# Editing a minibinder against a gamma-glutamylcyclotransferase family protein

A tyrosine on a target loop meets side chains from two helices of the binder. It belongs to a gamma-glutamylcyclotransferase family protein from Gammaproteobacteria, and the binder is a 63-residue minibinder. All structures and outcomes here are computed, with a structure predictor's interface score standing in for laboratory measurement.

Target sequence: MCNKNRGVRSMTNPTMHQVFVYGTLKRGCYNHSWLQSAKGYPAIAKQIDLYAGPHYPFAIRGQGQAKGEVYEVNEAILKKLDDLEGHPHYYHRELTSVIVDSKAIEAWIYLNDKAYSYPRIANGDWQPS

Starting binder: QTPEEELAPMKEGMRLTLEELIAEATDPEVAARYQSIKDRLATATEAEFFALMGEFQQVILEQ

Modelled complex:
Amino acid sequence: MCNKNRGVRSMTNPTMHQVFVYGTLKRGCYNHSWLQSAKGYPAIAKQIDLYAGPHYPFAIRGQGQAKGEVYEVNEAILKKLDDLEGHPHYYHRELTSVIVDSKAIEAWIYLNDKAYSYPRIANGDWQPS
Amino acid sequence: QTPEEELAPMKEGMRLTLEELIAEATDPEVAARYQSIKDRLATATEAEFFALMGEFQQVILEQ
Repeated sequence: MCNKNRGVRSMTNPTMHQVFVYGTLKRGCYNHSWLQSAKGYPAIAKQIDLYAGPHYPFAIRGQGQAKGEVYEVNEAILKKLDDLEGHPHYYHRELTSVIVDSKAIEAWIYLNDKAYSYPRIANGDWQPS
Repeated sequence: QTPEEELAPMKEGMRLTLEELIAEATDPEVAARYQSIKDRLATATEAEFFALMGEFQQVILEQ
């Protein structure tokens, strides 16, 4: 019940997370509604290879780059994204360095390291088909 | 490996995810929807697997 005062002032709250998205959560893509209340910024995730699944991409650590977007989300939205992505068993999230406006920040990325035999997306820029 | 050879690990990841969501669900209808998806994963072809993923995403979206 988030309509109550928490009863104690927390000097370390709110906990906010940066999430890098490269697939169906991107603006204009099917799952974006989960992020529609958050501001998104173009971003590049370094050392990430993308693979073209039939309906959505898979990301694995590698030598390429992934083009996407970064969003700031609260814990509740992060939990919903975890459920959507099947974390930690289907995709798992890890912190990674992403570039926003030429500055490096730390953001969560959802990875699936079992999907490397799908076609590689050489330019790192997944688009829905 | 081929996409079909990679399907088994992806099915296992989703099976475990569905088990956790079923255990956490408080609405029996939601739990039943997850269970139906889980029951069909084992024999799913690649096309069927991704269709089941669409069903899964819809259940999540409705929560």

That tyrosine is the target's Tyr90, touched by the binder's Met10 and Met14 in helix 1 and Phe49 and Met53 in helix 3. Each variant is built from the incumbent, the best design so far, and compared with it. Edited residues are always the binder's, and the partners they touch are the target's.

## Thr17Val and Phe50Asp

Thr17, in helix 1, hydrogen-bonds to the backbone of the target's Gly86. Phe50, in helix 3, nestles among Pro54, His55, Tyr56, Phe58 and Tyr118. What happens when the first becomes valine and the second aspartate?

Result: The variant is predicted to bind far worse, and it has no reliable placement on the target. Removing a hydroxyl and an aromatic ring could each do harm, but this pair cannot separate them.

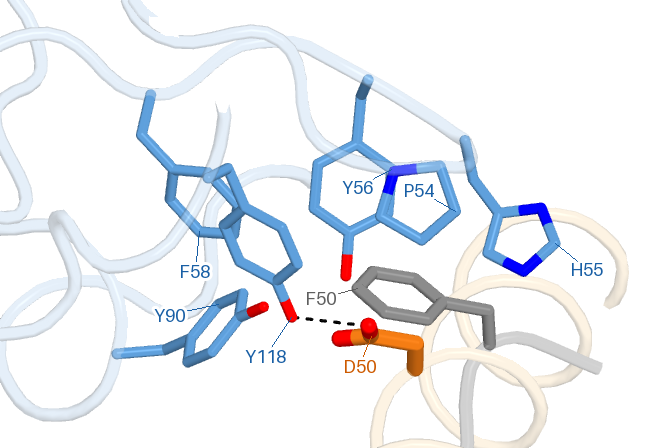
Phe50Asp near the target's Pro54, His55, Tyr56, Phe58 and Tyr118, with the old side chain gray, the new one orange and target residues blue. Each close-up shows one of several predicted models, with close polar atoms joined by dashes; a bond that most other predictions lack is treated as absent in the text.

## Thr17Tyr

Thr17 both touches the target's Gly86 and bonds to its backbone. How does tyrosine, another hydroxyl-bearing residue, fare here?

Result: It comes out far behind in the prediction, with no dependable docking. Its hydroxyl sits at the end of a long, rigid ring, probably too far out to replace threonine's.

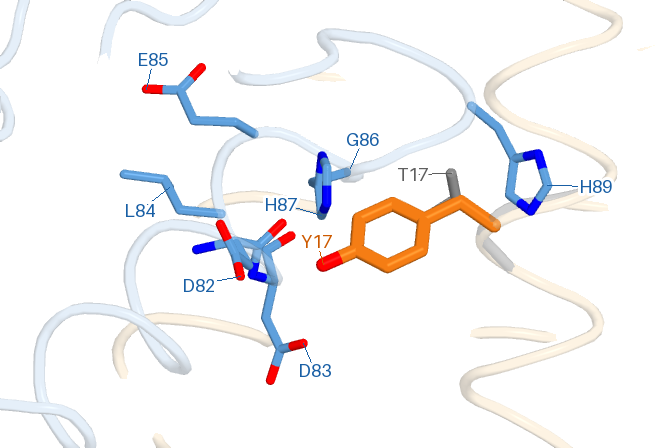
Thr17Tyr laid onto the earlier design's pose, near the target's Asp83, Gly86 and His89.

## Leu61Asn

Leu61, near the end of helix 3, rests against the target's Trp34. What follows from asparagine, similar in size but polar?

Result: The edit is predicted to impair binding severely, leaving the complex uncertain. An amide is likely a poor substitute for hydrocarbon against the tryptophan ring.

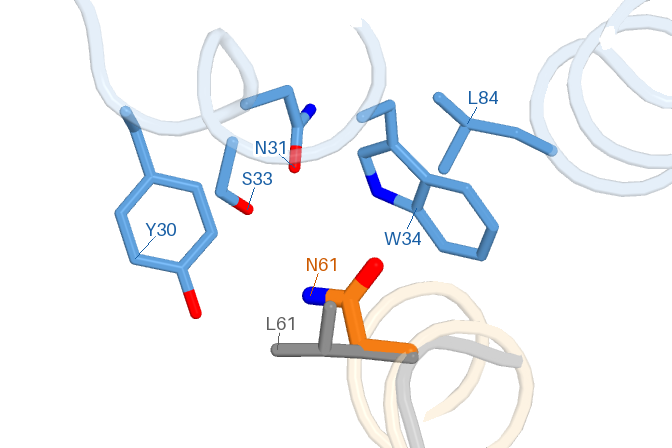
Leu61Asn laid onto the earlier design's pose, near the target's Asn31, Trp34 and Leu84.

## Leu61Lys

Lysine can pair favorably with aromatic rings. What does it do in place of Leu61, against the target's Trp34?

Result: This variant is far inferior by the score and cannot be placed with confidence. Both replacements suggest that Trp34 prefers a nonpolar neighbor.

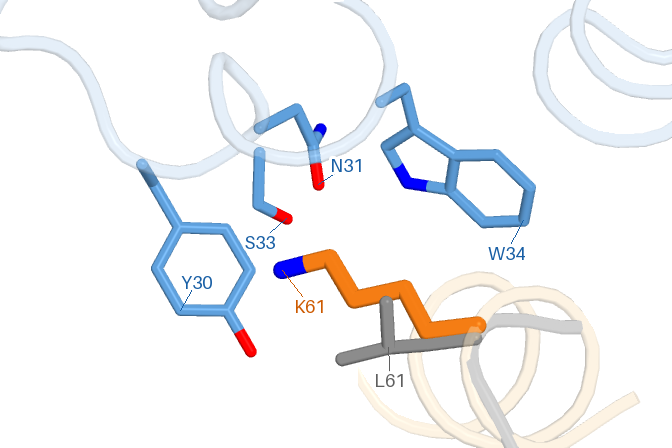
Leu61Lys laid onto the earlier design's pose, near the target's Tyr30, Asn31, Ser33 and Trp34.

## Glu46Phe and Phe49Leu

In helix 3, Glu46 hydrogen-bonds to the target's Tyr118 and Phe49 touches Tyr90. How do phenylalanine at 46 and leucine at 49 fare together?

Result: Predicted binding is about unchanged, so the incumbent stays. Neither new residue keeps a consistent partner, and the binder repositions. Its Glu6 loses backbone hydrogen bonds to the target's Tyr116 and Ser117, while its Pro9, Leu21 and Gln57 reach Tyr90, Asp83 and Trp34, respectively. These gains may offset the losses.

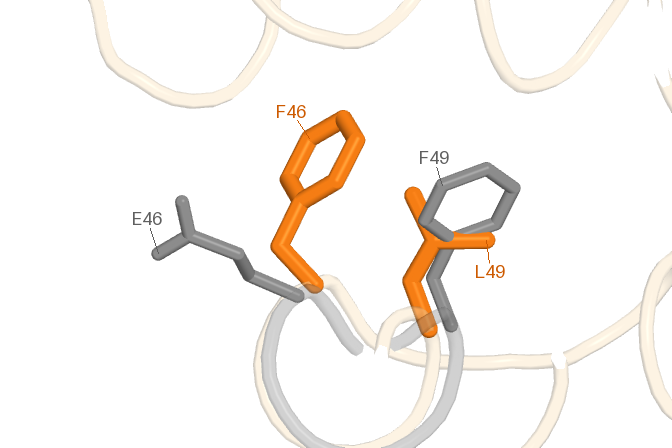
Glu46Phe and Phe49Leu with the old binder laid onto the new pose, and no target residue near enough to draw.

## Phe50Asp

Phe50 lies in the largely aromatic patch around the target's Tyr56, Phe58 and Tyr118. What does aspartate do as the only edit?

Result: The variant is predicted to bind worse. Asp50 touches and hydrogen-bonds to His55 but leaves the rest of the patch. The binder's Glu6 also loses its backbone bonds, though its Leu21 reaches the target's Asp83. One polar bond apparently cannot replace broad ring packing. The drop is smaller than with Thr17Val included, suggesting that valine added harm of its own.

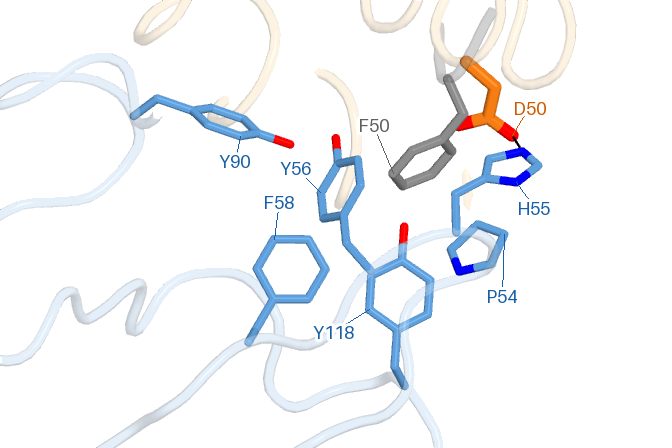
Phe50Asp near the target's Pro54, His55, Tyr56, Phe58, Tyr90 and Tyr118.

## Glu6Gln and Phe49Met

Glu6, early in helix 1, lies along the target's Lys114 to Ser117, hydrogen-bonding to the Tyr116 and Ser117 backbone and the Ser117 side chain. Phe49 touches Tyr90. What do glutamine at 6 and methionine at 49 bring?

Result: The pair comes out behind in the prediction. Gln6 only grazes Ser117 and Tyr118, and Met49 has no lasting contact. The binder's Met10, Met14 and Phe50 lose Phe58, Tyr90 and Pro54, respectively. Losing either the carboxylate or the ring could loosen this region.

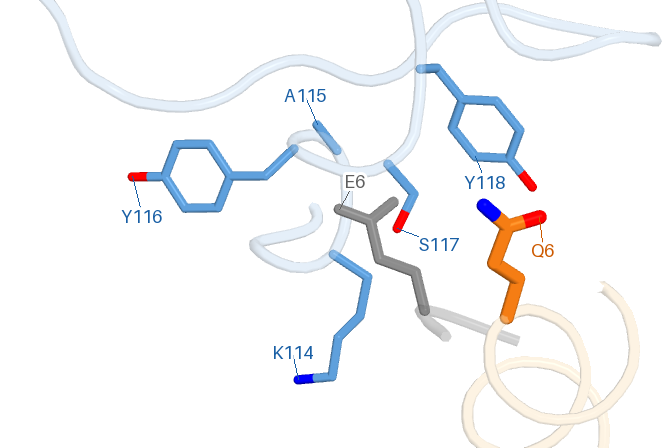
Glu6Gln beside the target's Lys114, Ala115, Tyr116, Ser117 and Tyr118.

## Glu46Phe and Gln63Tyr

Glu46 bonds to the target's Tyr118, while Gln63, at the binder's tip, just brushes Lys80. What if both become aromatic?

Result: The variant is far inferior by the score, with no trustworthy arrangement of the two proteins. Phenylalanine cannot make glutamate's hydrogen bond, but the pairing hides each edit's share.

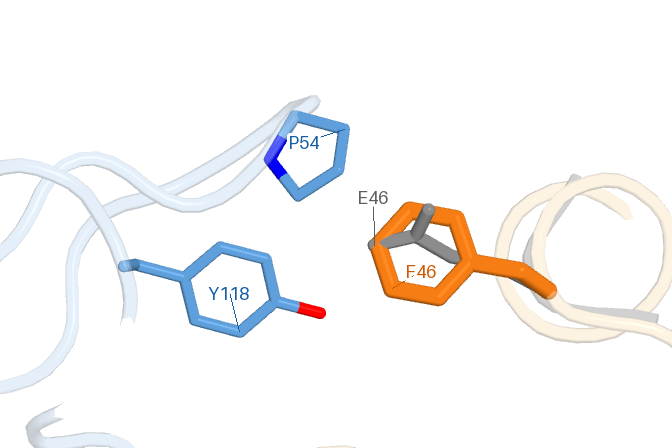
Glu46Phe laid onto the earlier design's pose, near the target's Pro54 and Tyr118.

## Pro9Ile and Phe50Leu

Pro9, in helix 1, touches the target's Lys114, and Phe50 sits in the aromatic patch. How do isoleucine at 9 and leucine at 50, both nonpolar, compare?

Result: Together they are predicted to impair binding greatly, and the docking becomes unreliable. Leucine may cover the patch poorly, or replacing proline may reshape helix 1; neither edit is isolated.

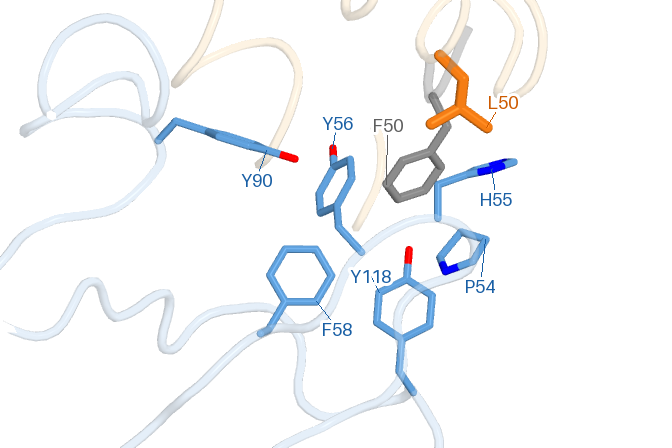
Phe50Leu near the target's Pro54, His55, Tyr56, Phe58, Tyr90 and Tyr118.

## Met10Ile and Gly13Thr

In helix 1, Met10 contacts the target's Phe58 and Tyr90, while Gly13 only skims His89 and Tyr90. What is the effect of isoleucine at 10 and threonine at 13?

Result: This variant falls far behind in the prediction and finds no convincing position. Both residues branch at the beta carbon, next to the backbone, which could crowd the interface or strain the helix.

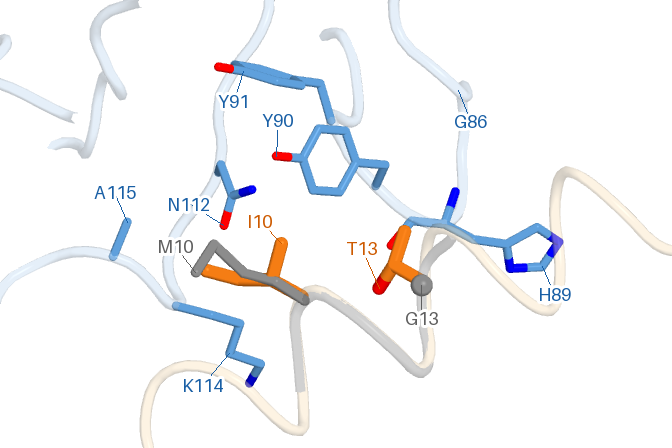
Met10Ile and Gly13Thr laid onto the earlier design's pose, near the target's His89, Tyr90 and Lys114.

## Glu46Phe

Glu46 hydrogen-bonds to the target's Tyr118. What does phenylalanine do here with no accompanying edit?

Result: It is predicted to bind far worse, with no credible placement. This edit alone could therefore account for the outcome with Gln63Tyr. Yet it was tolerated alongside Phe49Leu, so the lost bond cannot be indispensable. Perhaps the smaller leucine permits a rearrangement that Phe49 blocks.

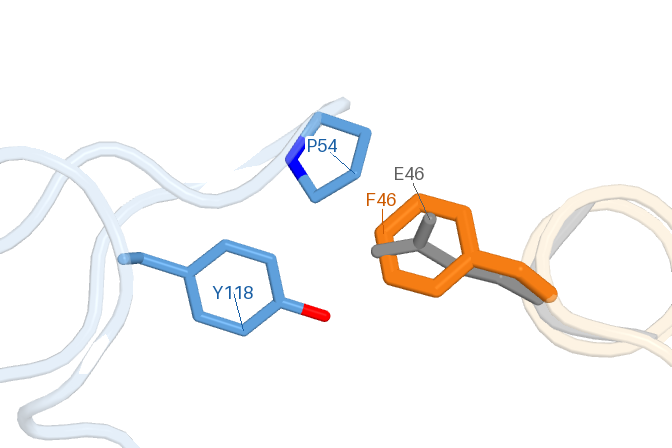
Glu46Phe laid onto the earlier design's pose, beside the target's Pro54 and Tyr118.

## Thr17Met

Thr17 lies against the target's Gly86 and bonds to its backbone. How does a flexible methionine fare?

Result: By the score it is far inferior, and the model cannot settle on a complex. Like valine and tyrosine, methionine lacks a hydroxyl close to the helix, which may be what this spot needs.

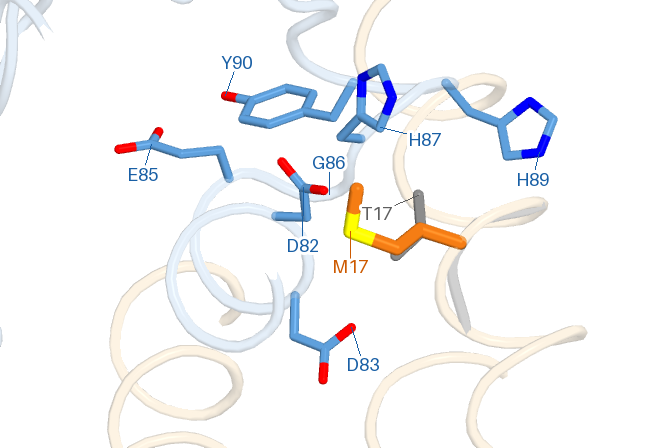
Thr17Met laid onto the earlier design's pose, near the target's Asp83, Gly86, His89 and Tyr90.

## Met10Val

Met10 reaches both Phe58 and Tyr90 on the target. What happens with the shorter valine?

Result: The edit is predicted to impair binding sharply, leaving the binder's position unresolved. Together with the isoleucine variant, this suggests that spanning the two rings takes a long, unbranched side chain.

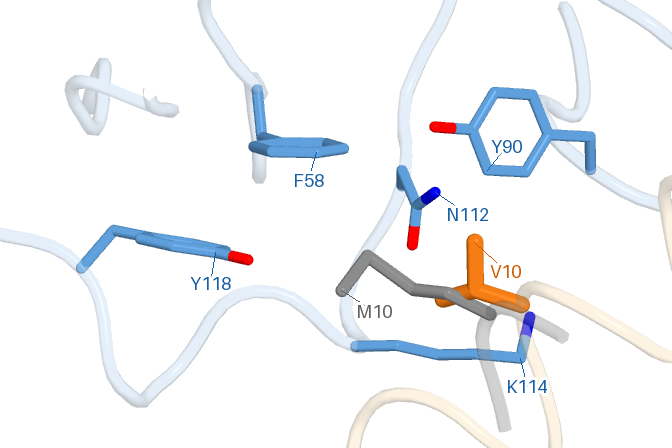
Met10Val near the target's Phe58, Tyr90, Asn112, Lys114 and Tyr118.

## Thr17Leu and Gln57Trp

Thr17 bonds to the target's Gly86, and Gln57, in helix 3, leans on Leu84. What comes of leucine at 17 and tryptophan at 57?

Result: The pair comes out far behind in the prediction, without a well-defined docking. Losing threonine's hydrogen bond may be enough to explain this, so little can be inferred about tryptophan.

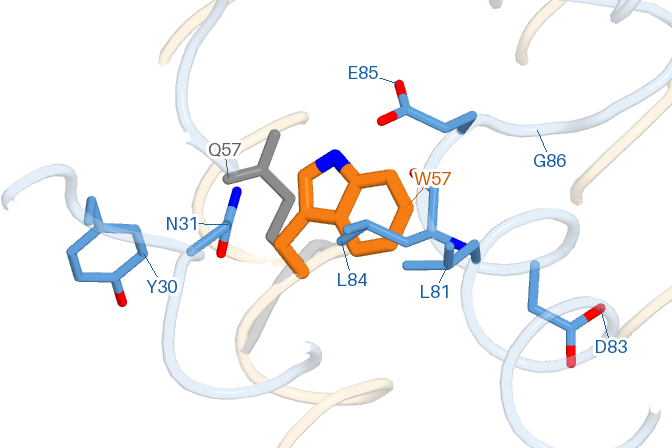
Gln57Trp laid onto the earlier design's pose, near the target's Tyr30, Asn31 and Leu84.

## Gly13Ala

Gly13 makes only faint contact with the target's His89 and Tyr90. What does adding a methyl group do?

Result: The variant is predicted to bind far better and becomes the incumbent. Ala13 now sits against both rings. The binder's Met10 gains contact with the target's Lys114, while its Glu20 loses packing against His89 but keeps the hydrogen bond. The methyl probably fills a small gap, and alanine also favors a helix more than glycine or threonine does.

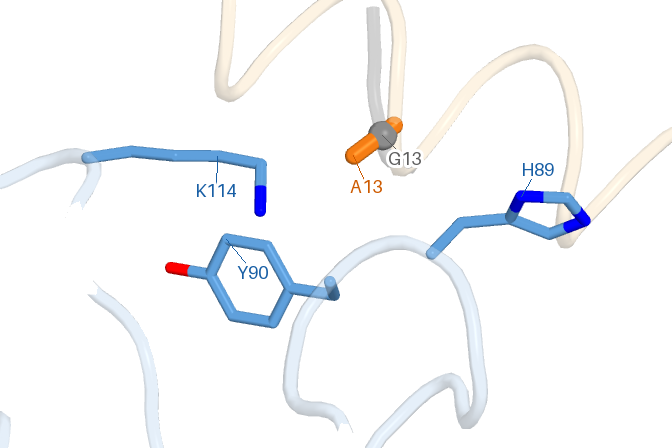
Gly13Ala beside the target's His89, Tyr90 and Lys114.

## Met53Tyr and Gln57Val

In helix 3 of the Ala13 incumbent, Met53 touches the target's Tyr90 and Gln57 touches Leu84. How do tyrosine at 53 and valine at 57 compare?

Result: They are far inferior by the score. The binder moves, with Tyr53 leaving Tyr90 to bond to the Leu84 backbone and Val57 touching Trp34 and Leu84. The binder's Met10 trades the target's Phe58 for Tyr56, its Glu6 loses Ser117 and its Ile60 gains Lys80. The new contacts seem not to repay the disruption around Tyr90 and Phe58.

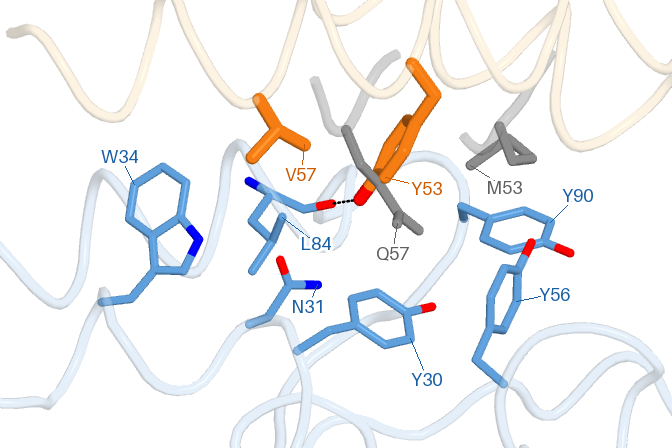
Met53Tyr and Gln57Val near the target's Trp34, Tyr56, Leu84 and Tyr90.

## Glu20Ser and Gln57Asn

Glu20, in helix 1, hydrogen-bonds to the target's His89, and Gln57 rests on Leu84. What if both are shortened, to serine and asparagine respectively?

Result: The variant is predicted to bind much worse. Ser20 holds no stable contact, and Asn57 exchanges Leu84 for a hydrogen bond to Asn31. Reach may matter at either position, but the two effects cannot be separated.

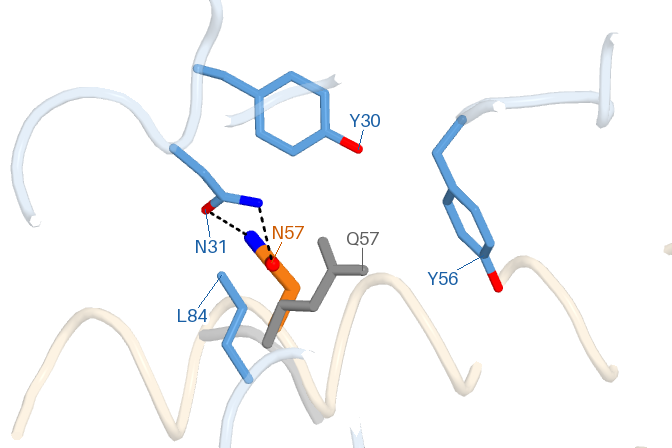
Gln57Asn near the target's Tyr30, Asn31, Tyr56 and Leu84.

## Gly54Ala and Ile60Val

In helix 3, the binder's Gly54 has no regular partner, while Ile60 contacts the target's Trp34, Asp83 and Leu84. What do alanine at 54 and valine at 60 change?

Result: The pair is predicted to improve binding, and the variant becomes the incumbent, carrying Ala13 along. Ala54 also stays clear of the target, Val60 keeps isoleucine's partners, and the binder's Glu20 regains packing against His89. These contacts explain little. Alanine may steady the helix or valine may fit more comfortably, but neither can be credited alone.

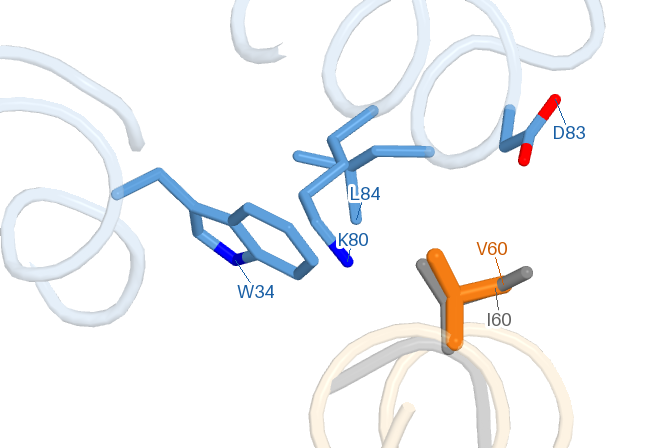
Ile60Val near the target's Trp34, Lys80, Asp83 and Leu84.

## Pro9Asp and Ala25Ser

Pro9 touches the target's Lys114, while Ala25, in a binder loop, has no persistent partner. How do aspartate at 9 and serine at 25 fare?

Result: The variant comes out far behind in the prediction. Asp9 forms a salt bridge with Lys114, and Ser25 remains uninvolved. The binder shifts, gaining contacts with the target's His55, Lys80 and Asp83, but its Met10 loses Phe58 and Lys114, and its Ala13 loses Lys114. The charge pair may come at the expense of more useful packing, though neither edit is isolated.

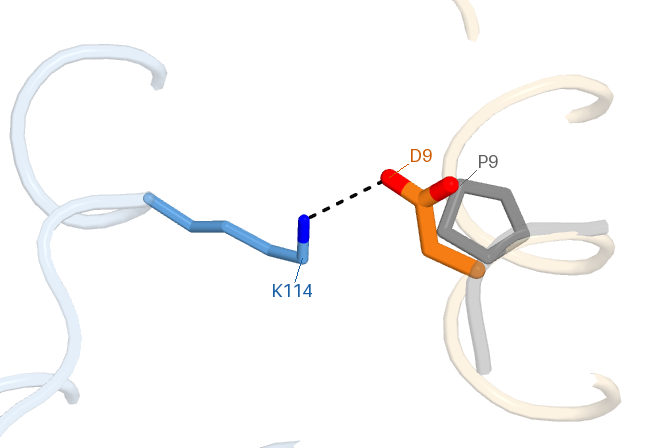
Pro9Asp beside the target's Lys114, with the old binder laid onto the new pose.

## The best design

The best design carries Gly13Ala, Gly54Ala and Ile60Val. It is predicted to bind far better than the starting binder, and its interface is modelled with confidence.

Final binder: QTPEEELAPMKEAMRLTLEELIAEATDPEVAARYQSIKDRLATATEAEFFALMAEFQQVVLEQ

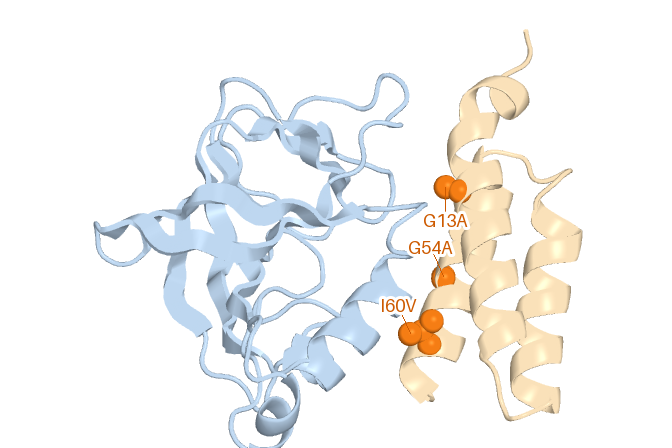
The final complex, with the target pale blue, the binder pale orange and side chains that differ from the start shown as orange spheres.

## What this target wants from a binder

The predictions favor close, nonpolar packing around the target's Tyr90. Alanine at binder position 13, against His89 and Tyr90, gives the clearest gain, and a long methionine at 10 links Tyr90 to Phe58. The binder's Met14, Phe49 and Met53 complete this cluster, although none was edited alone.

They also favor phenylalanine at 50 for the target's aromatic patch and leucine at 61 against Trp34, with alanine at 54 and valine at 60 supported as a pair. Among polar contacts, threonine at 17, bonded to the Gly86 backbone, has the strongest support. Glutamate at 46, facing Tyr118, is favored while Phe49 is present, and glutamate at 20, facing His89, is supported less directly.

The predictions argue against beta-branched residues at 10, larger or nonpolar ones at 17, aspartate at 50, and polar or charged ones at 61. They also warn against giving up established packing for a new hydrogen bond or salt bridge.